# Nanobody swaps against a PRORP domain-containing protein

The target is the pentacotripeptide-repeat region of PRORP domain-containing protein, from Pentapetalae.

Target sequence: MVEGYRSNGKMEAAREVFEAMPQRNFFVWSSMISGYCKKGDVREAKFIFDRIPVRNLVNWNSLISGYAQNGFSEEALKAFGKMQAEGFEPDEVTVVSVLSACAQSGRLDVGKNIHDMLGHKRIKLSQIVLNALVDMSGHSWTVQGGS

Starting nanobody sequence: QVQLVESGGGLVQAGGSLRLSCAASGRTSSKYNMGWFRQAPGKEREIVGAIIYVVGYEYYADSVRGRVTISRDYAQNTVYLQMNSLKPEDTAVYYCAARPVTRGRGILRVEDVDYWGQGTQVTVSS

Here is the predicted structure of the unmutated complex.
């Protein structure tokens, strides 16, 4: 497993370089978050995320995707809510990660709200997003007549 | 378009509790992110807490964390702020705030708010 082996060693070296940097651009912040998430170390990813002086959508997506990929579905949904509270608009990457978290946690209410939101905002959809929406819509609440 | 009416304010002794309500009327078919702000005498209006429609995410300002709970009754189009362990520092006019989810910006800053209530006074005596 070359990537897993090298990623672990690279994260220690990368952290030393990161801590020694006088200034850090958004790529450095997002690379550290993604690197820790690949190790499953979402606690360290969150610690790095919390240190970002001015966050952007890529930072949020890295954290949300990291939580969703590592099975921290409730944390992914909470981060998504905080992202929206702070005024960031979700994009395709955000939506795919959040829908994955909804499926993992059984949060059909959130999935329905996302589906309604997409209809209003006309977010451009990839085949992956479309498939996730269909799965949530078709399997999760096909008996909507009861609601 | 939407009108927000606060209620539940009043005089309470330190350590007491109050439950504020904000009823929305007018165009109620829309979906809103909603929150509570407060303004103490001589201070700027500040966020107390908010609830995000899509996920039900609850935000609380650090000054009130652990002492307040925001909740929502979608059938009644009403948002509540339960405040416990009240302190004299919580004395303020409390304002209900709303922003349609279609506007896409947050709800945590005064400039993010599209609709305000008229406010309800909360006074905490020592």
């Amino acid at each position: 497993m070359v990537e897993g082996y090298r990623s672990n060693g690279k994260m220690e070296a990368a952290r030393e370089v990161f801590e020694a940097m006088p200034q850090r651009n958004f790529f450095v912040w997002s690379s550290m978050i993604s690197g820790y998430c690949k190790k499953g170390d979402v606690r360290e990813a969150k610690f790095i995320f919390d240190r970002i002086p001015v966050r952007n959508l890529v930072n949020w997506n890295s954290l949300i995707s990291g939580y969703a990929q590592n099975g921290f579905s409730e944390e992914a949904l909470k981060a998504f809510g905080k992202m929206q509270a702070e005024g960031f608009e979700p994009d395709e990457v955000t939506v795919v990660s959040v829908l994955s978290a909804c499926a993992q946690s059984g949060r059909l209410d959130v999935g329905k709200n996302i589906h309604d939101m997409l209809g209003h905002k006309r977010i451009k959809l990839s085949q992956i997003v479309l498939n996730a929406l269909v799965d949530m819509s078709g399997h999760s609440w096909t008996v909507q007549g009861g609601s | 378009q939407v009108q927000l009416v606060e209620s539940g304010g009043g005089l309470v002794q330190a350590g007491g509790s109050l439950r504020l309500s904000c009823a929305a009327s007018g165009r109620t078919s829309s979906k809103y992110n909603m929150g509570w702000f407060r303004q103490a005498p001589g201070k700027e209006r500040e966020i107390v807490g908010a609830i995000i429609y899509v996920v039900g995410y609850e935000y609380y300002a650090d000054s009130v964390r652990g002492r307040v709970t925001i909740s929502r009754d979608y059938a009644q189009n009403t948002v509540y702020l339960q405040m416990n362990s009240l302190k004299p520092e919580d004395t303020a006019v409390y304002y209900c705030a709303a922003r349609p989810v279609t506007r896409g910006r947050g709800i945590l800053r005064v400039e993010d708010v599209d609709y305000w209530g008229q406010g309800t006074q909360v006074t905490v005596s020592s």

All structures and binding effects described here are predicted by computation, not measured in a laboratory.

1. The first candidate carries V55→S and G104→S. Binder V55 rests against target F80 and V110, while G104 grazes target E89. With these swaps, the binder is predicted to bind less strongly than the starting design, which remains the baseline. S55 keeps F80 but loses V110, and binder R103 gains a backbone hydrogen bond to target K121. Serine probably covers the hydrophobic patch less well than valine.

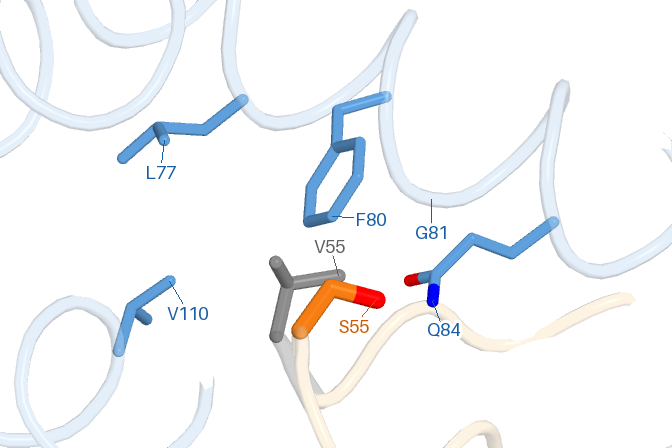
V55→S beside target F80 and V110, with the old side chain gray, the new one orange and target residues blue. Here and below, any dashes link polar atoms that lie close in one sampled model; the text follows the consensus of the predictions, so the two can differ.

2. This candidate combines Y57→S, G104→A and R105→G. Binder Y57 lies across target K78, G81, K82 and A85, while G104 and R105 skim the area around target E89. The predicted outcome is a gain, and this becomes the baseline. S57 hardly reaches the target, but A104 packs against E89 and the G105 backbone hydrogen-bonds to it. A closer fit of CDR3 may outweigh the lost ring.

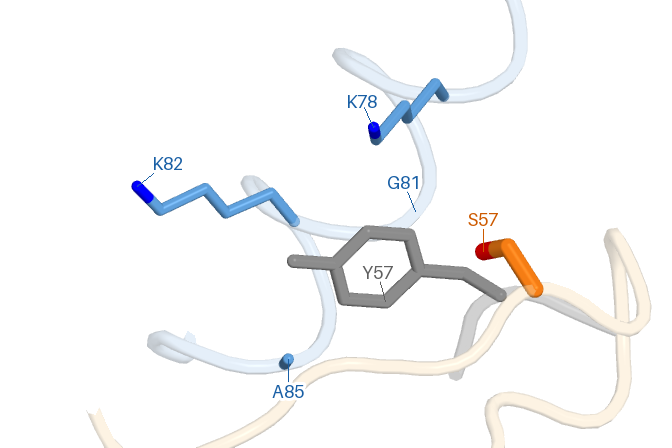
Y57→S beside target K78, G81, K82 and A85.

3. Next come S57→Y and V101→I. Binder S57 only brushes target G81, as V101 does target K121. Compared with the baseline, this candidate shows a gain in predicted affinity, and both swaps carry forward. Y57 again spans target K78, G81, K82 and A85, and the I101 backbone hydrogen-bonds to K121. Either the restored packing or the new bond could be responsible.

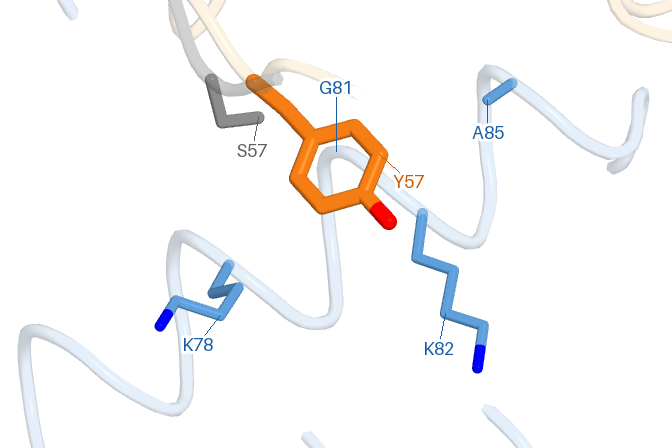
S57→Y beside target K78, G81, K82 and A85.

4. Y53→P, V54→P and Y57→L all fall in CDR2. Binder Y53 touches target N113, V54 packs around target F80 and hydrogen-bonds to N113 through its backbone, and Y57 covers the helix at target G81. So edited, the binder is expected to bind much less strongly, and the baseline stays. The candidate cannot be placed reliably on the target. Proline lacks a backbone NH and restricts the chain, so it may distort the loop.

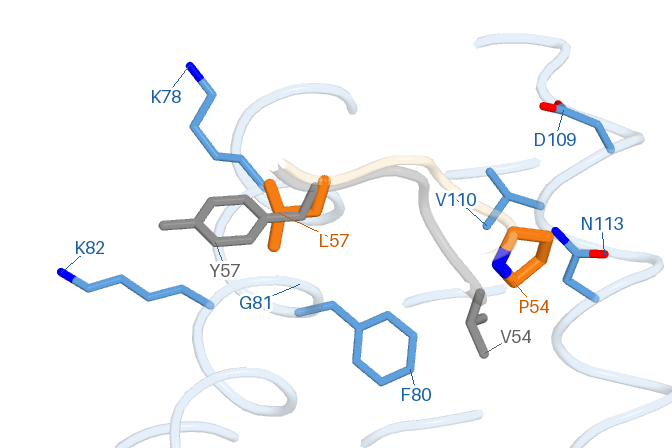
V54→P and Y57→L laid onto the earlier design's pose, near target K78, F80 and N113.

5. The swaps are I52→V, Y57→H and I101→Q. Binder I52 meets target Q84 and A85, Y57 runs along the same helix, and I101 bonds to target K121. The computed outcome against the baseline is a loss, so none is kept. V52 retains only A85 and H57 only target K78, while Q101 preserves the backbone bond. Thinner coverage of the helix is the likely cost.

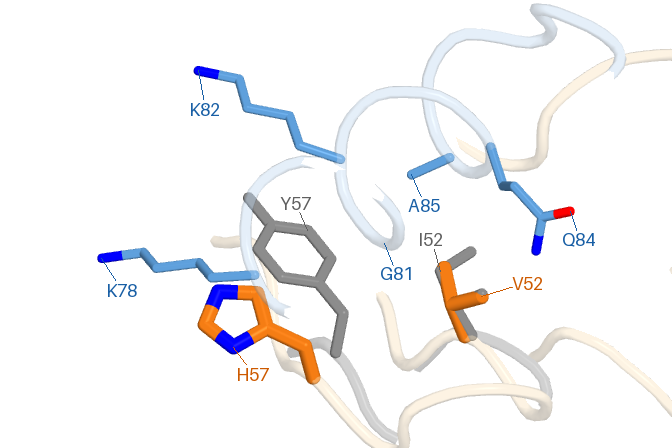
Y57→H and I52→V near target K78, Q84 and A85.

6. This candidate pairs I101→V with G105→R. The old residues make backbone hydrogen bonds to target K121 and E89, respectively. Relative to the baseline, it shows a large loss of predicted affinity and is set aside. V101 keeps its bond, but R105 merely grazes target G87 and E89, and binder I107 loses its backbone bond to target A85. CDR3 may sit less snugly with this combination.

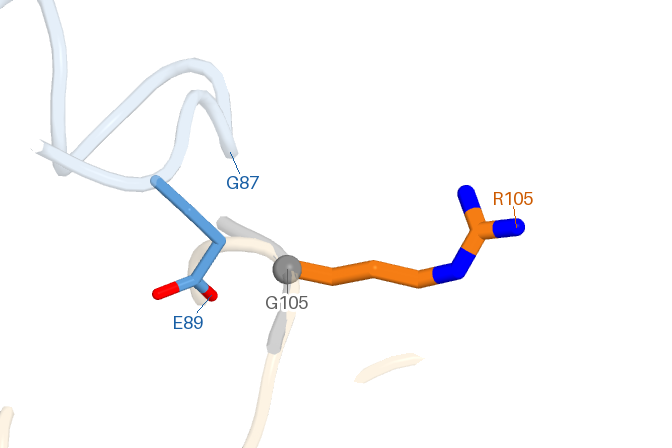
G105→R beside target G87 and E89.

7. Here G105→R comes with L108→T. Binder G105 bonds to target E89, and L108 leans on target A85. With this pair, the binder is predicted to bind more strongly, making it the baseline. T108 keeps the packing and adds a hydrogen bond to the A85 backbone, while R105 meets target G87. Binder K31 gains a bond to target N113, and I101 trades target K121 for D116. Since R105 also appears in candidate 6, threonine's hydroxyl or the retained I101 may make the difference.

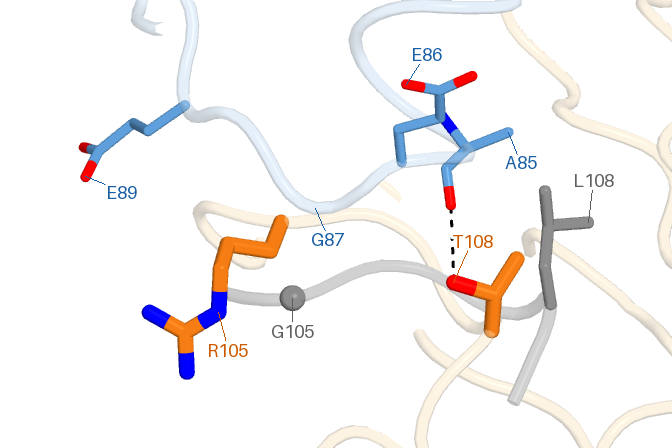
G105→R and L108→T near target A85, E86, G87 and E89.

8. Next are Y57→Q, R105→Q and T108→S. Binder Y57 covers the target helix from K78 to A85, R105 touches target G87, and T108 holds A85. The modelled outcome is a large loss, leaving the baseline unchanged. Q57 reaches only K78, and S108 keeps the hydrogen bond without the packing. A new bond from Q105 to target E89 apparently cannot replace the lost nonpolar contact.

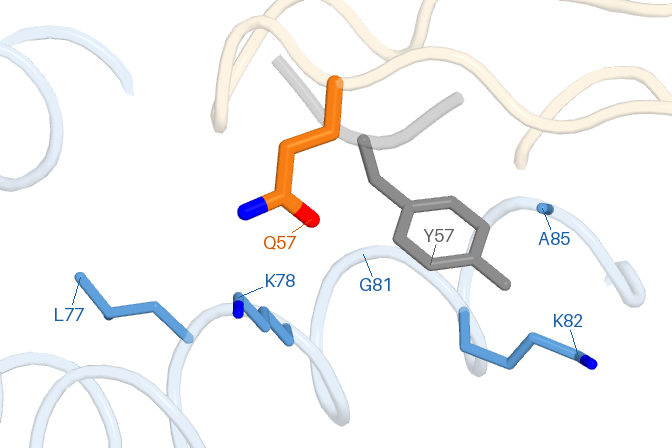
Y57→Q beside target K78, G81, K82 and A85.

9. This candidate carries K31→G and I101→F. Binder K31 hydrogen-bonds to target N113 and forms a salt bridge with target D116, while I101 sits against target D116 and M117. Against the baseline, it shows a loss of computed affinity and is dropped. G31 makes no lasting contact, and F101 shifts to N113. Both the missing charge pair and the altered packing could contribute.

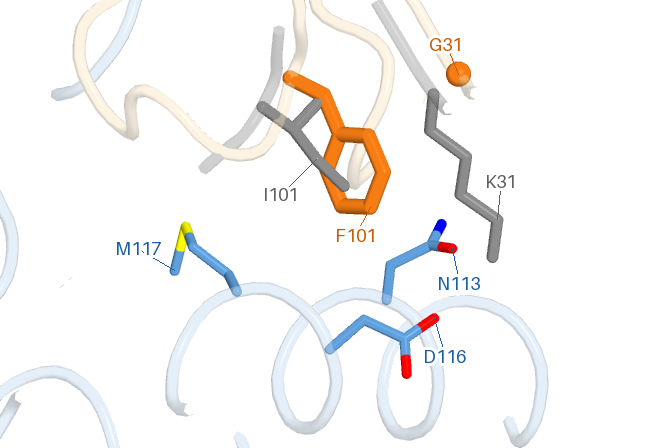
I101→F and K31→G near target N113, D116 and M117.

10. The swaps are V55→M and R105→Y. Binder V55 nestles among target L77, F80 and V110, and R105 touches target G87. With these changes, the binder is expected to bind far less strongly, so the baseline holds. M55 loses F80, while Y105 spreads over target Q84, E89, P90, M117 and K121. Binder I101 leaves target D116 and M117, suggesting that the added bulk displaces useful contacts.

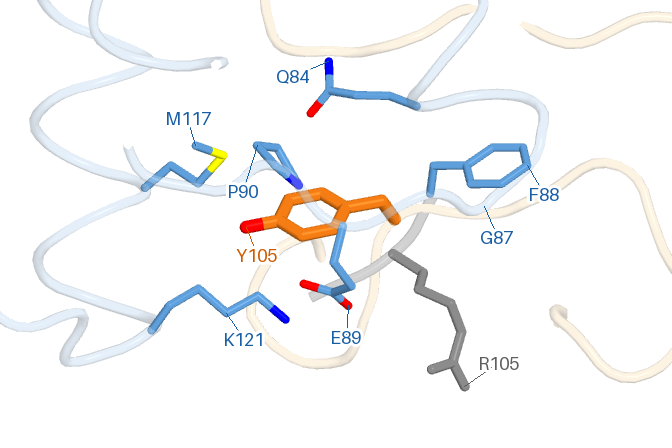
R105→Y among target Q84, E89, P90, M117 and K121.

11. Y57→R is paired with I101→K. Binder Y57 packs against target K78 and K82, among others, and I101 against target D116 and M117. The predicted outcome is a large loss, and neither swap is kept. No dependable binding arrangement emerges, so contacts cannot explain the result. Repulsion between the new arginine and the target lysines is one possibility.

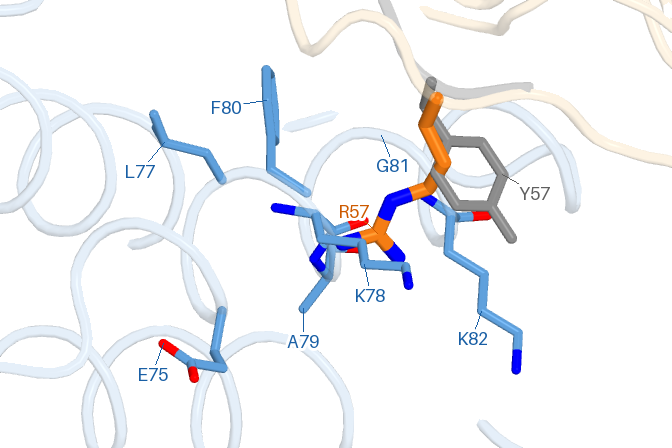
Y57→R laid onto the earlier design's pose, near target K78, G81 and K82.

12. This candidate has Y53→G and Y57→F. Binder Y53 rests on target N113, and Y57 lies over target G81 and its neighbours. Compared with the baseline, it shows a steep drop in predicted affinity and is discarded. Its position on the target is uncertain. Glycine may loosen CDR2, or the Y57 hydroxyl may matter, but the effects cannot be separated.

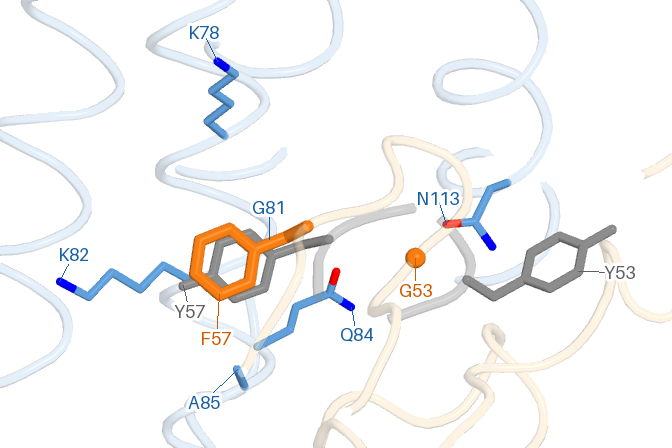
Y57→F and Y53→G with target K78, G81, K82, A85 and N113.

13. Next are I52→V and Y57→W. Binder I52 contacts target Q84 and A85, beside the stretch of helix under Y57. Edited this way, the binder is predicted to bind much less strongly, and the baseline stands. The modelled complex is too uncertain to give contacts. Tryptophan may be too bulky here, and the shorter valine may add to the cost.

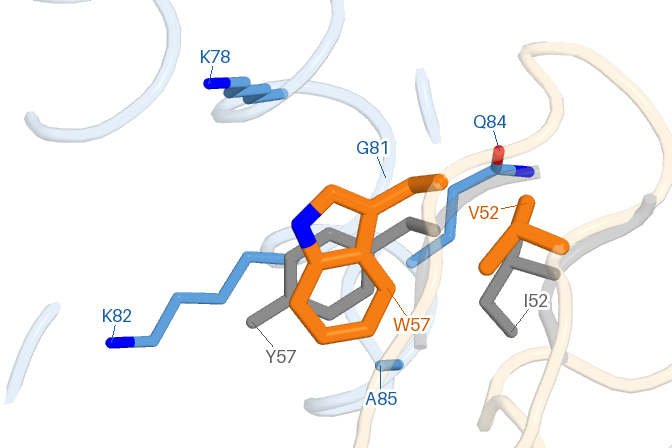
Y57→W and I52→V with target K78, G81, K82, Q84 and A85.

14. The swaps are K31→N and I52→E. Binder K31 engages target N113 and D116, and I52 packs against target Q84 and A85. Against the baseline, the computed outcome is a large loss, so both are dropped. N31 hydrogen-bonds to target H120 and E52 to Q84. These bonds are probably poor substitutes for a salt bridge and hydrophobic packing.

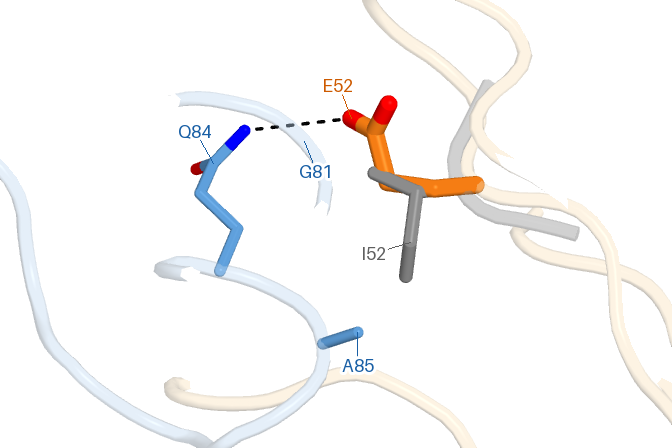
I52→E beside target G81, Q84 and A85.

15. This candidate combines V54→P, I101→V and T108→A. Binder V54 contacts target F80, N113 and M117, I101 meets target D116 and M117, and T108 holds target A85. It shows a large loss of predicted affinity relative to the baseline, which stays. P54 lacks the backbone bond to N113, V101 and A108 scarcely reach the target, and binder K31 loses its salt bridge. Several anchors seem to weaken together.

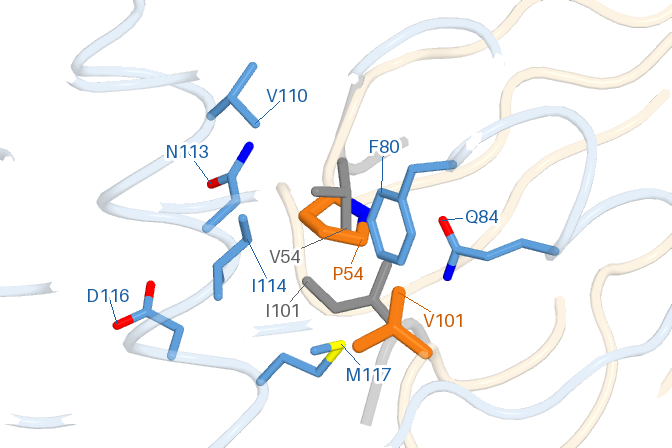
V54→P and I101→V near target F80, N113, D116 and M117.

16. Y53→W comes with V54→L. Both old residues touch target N113, and V54 also meets target F80 and M117. With these swaps, the binder is expected to bind far less strongly, and neither is kept. W53 only brushes N113, while L54 loses M117 and the backbone bond to N113. The larger side chains may push CDR2 out of position.

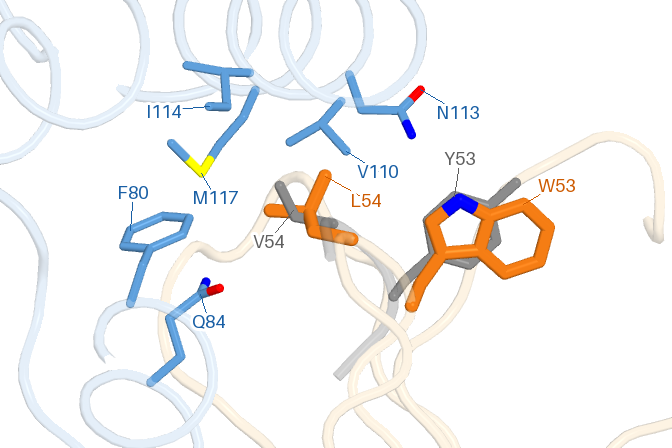
V54→L and Y53→W near target F80, N113 and M117.

The best design is candidate 7, which is predicted to bind far more strongly than the start. Its net swaps are V101→I, G104→A and L108→T.

Final sequence: QVQLVESGGGLVQAGGSLRLSCAASGRTSSKYNMGWFRQAPGKEREIVGAIIYVVGYEYYADSVRGRVTISRDYAQNTVYLQMNSLKPEDTAVYYCAARPITRARGITRVEDVDYWGQGTQVTVSS

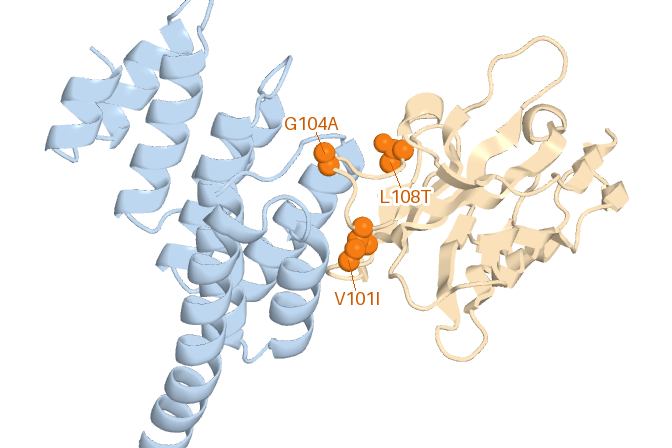
The final complex, with the target pale blue, the binder pale orange and side chains that differ from the start as orange spheres.

The predictions favor a closely fitted CDR2 on the target's helices. Binder I52 supplies aliphatic packing at target Q84 and A85, and Y57 lays a ring over target G81 between K78 and A85. Compact valines at binder positions 54 and 55 cover the patch around target F80, while Y53 and the V54 backbone engage target N113.

Around this core, they favor lysine at binder position 31 for target D116, isoleucine at 101 for target D116 and M117, and a small alanine at 104 beside target E89. Threonine at 108 both packs against and hydrogen-bonds to target A85. In that setting, binder R105 fits against target G87, and G106 bonds backbone to backbone with target Q84.

Because every candidate combines swaps, these individual preferences are inferences. The predictions argue against prolines or extra bulk in CDR2, giving up K31 or Y57, and trading nonpolar packing for new hydrogen bonds.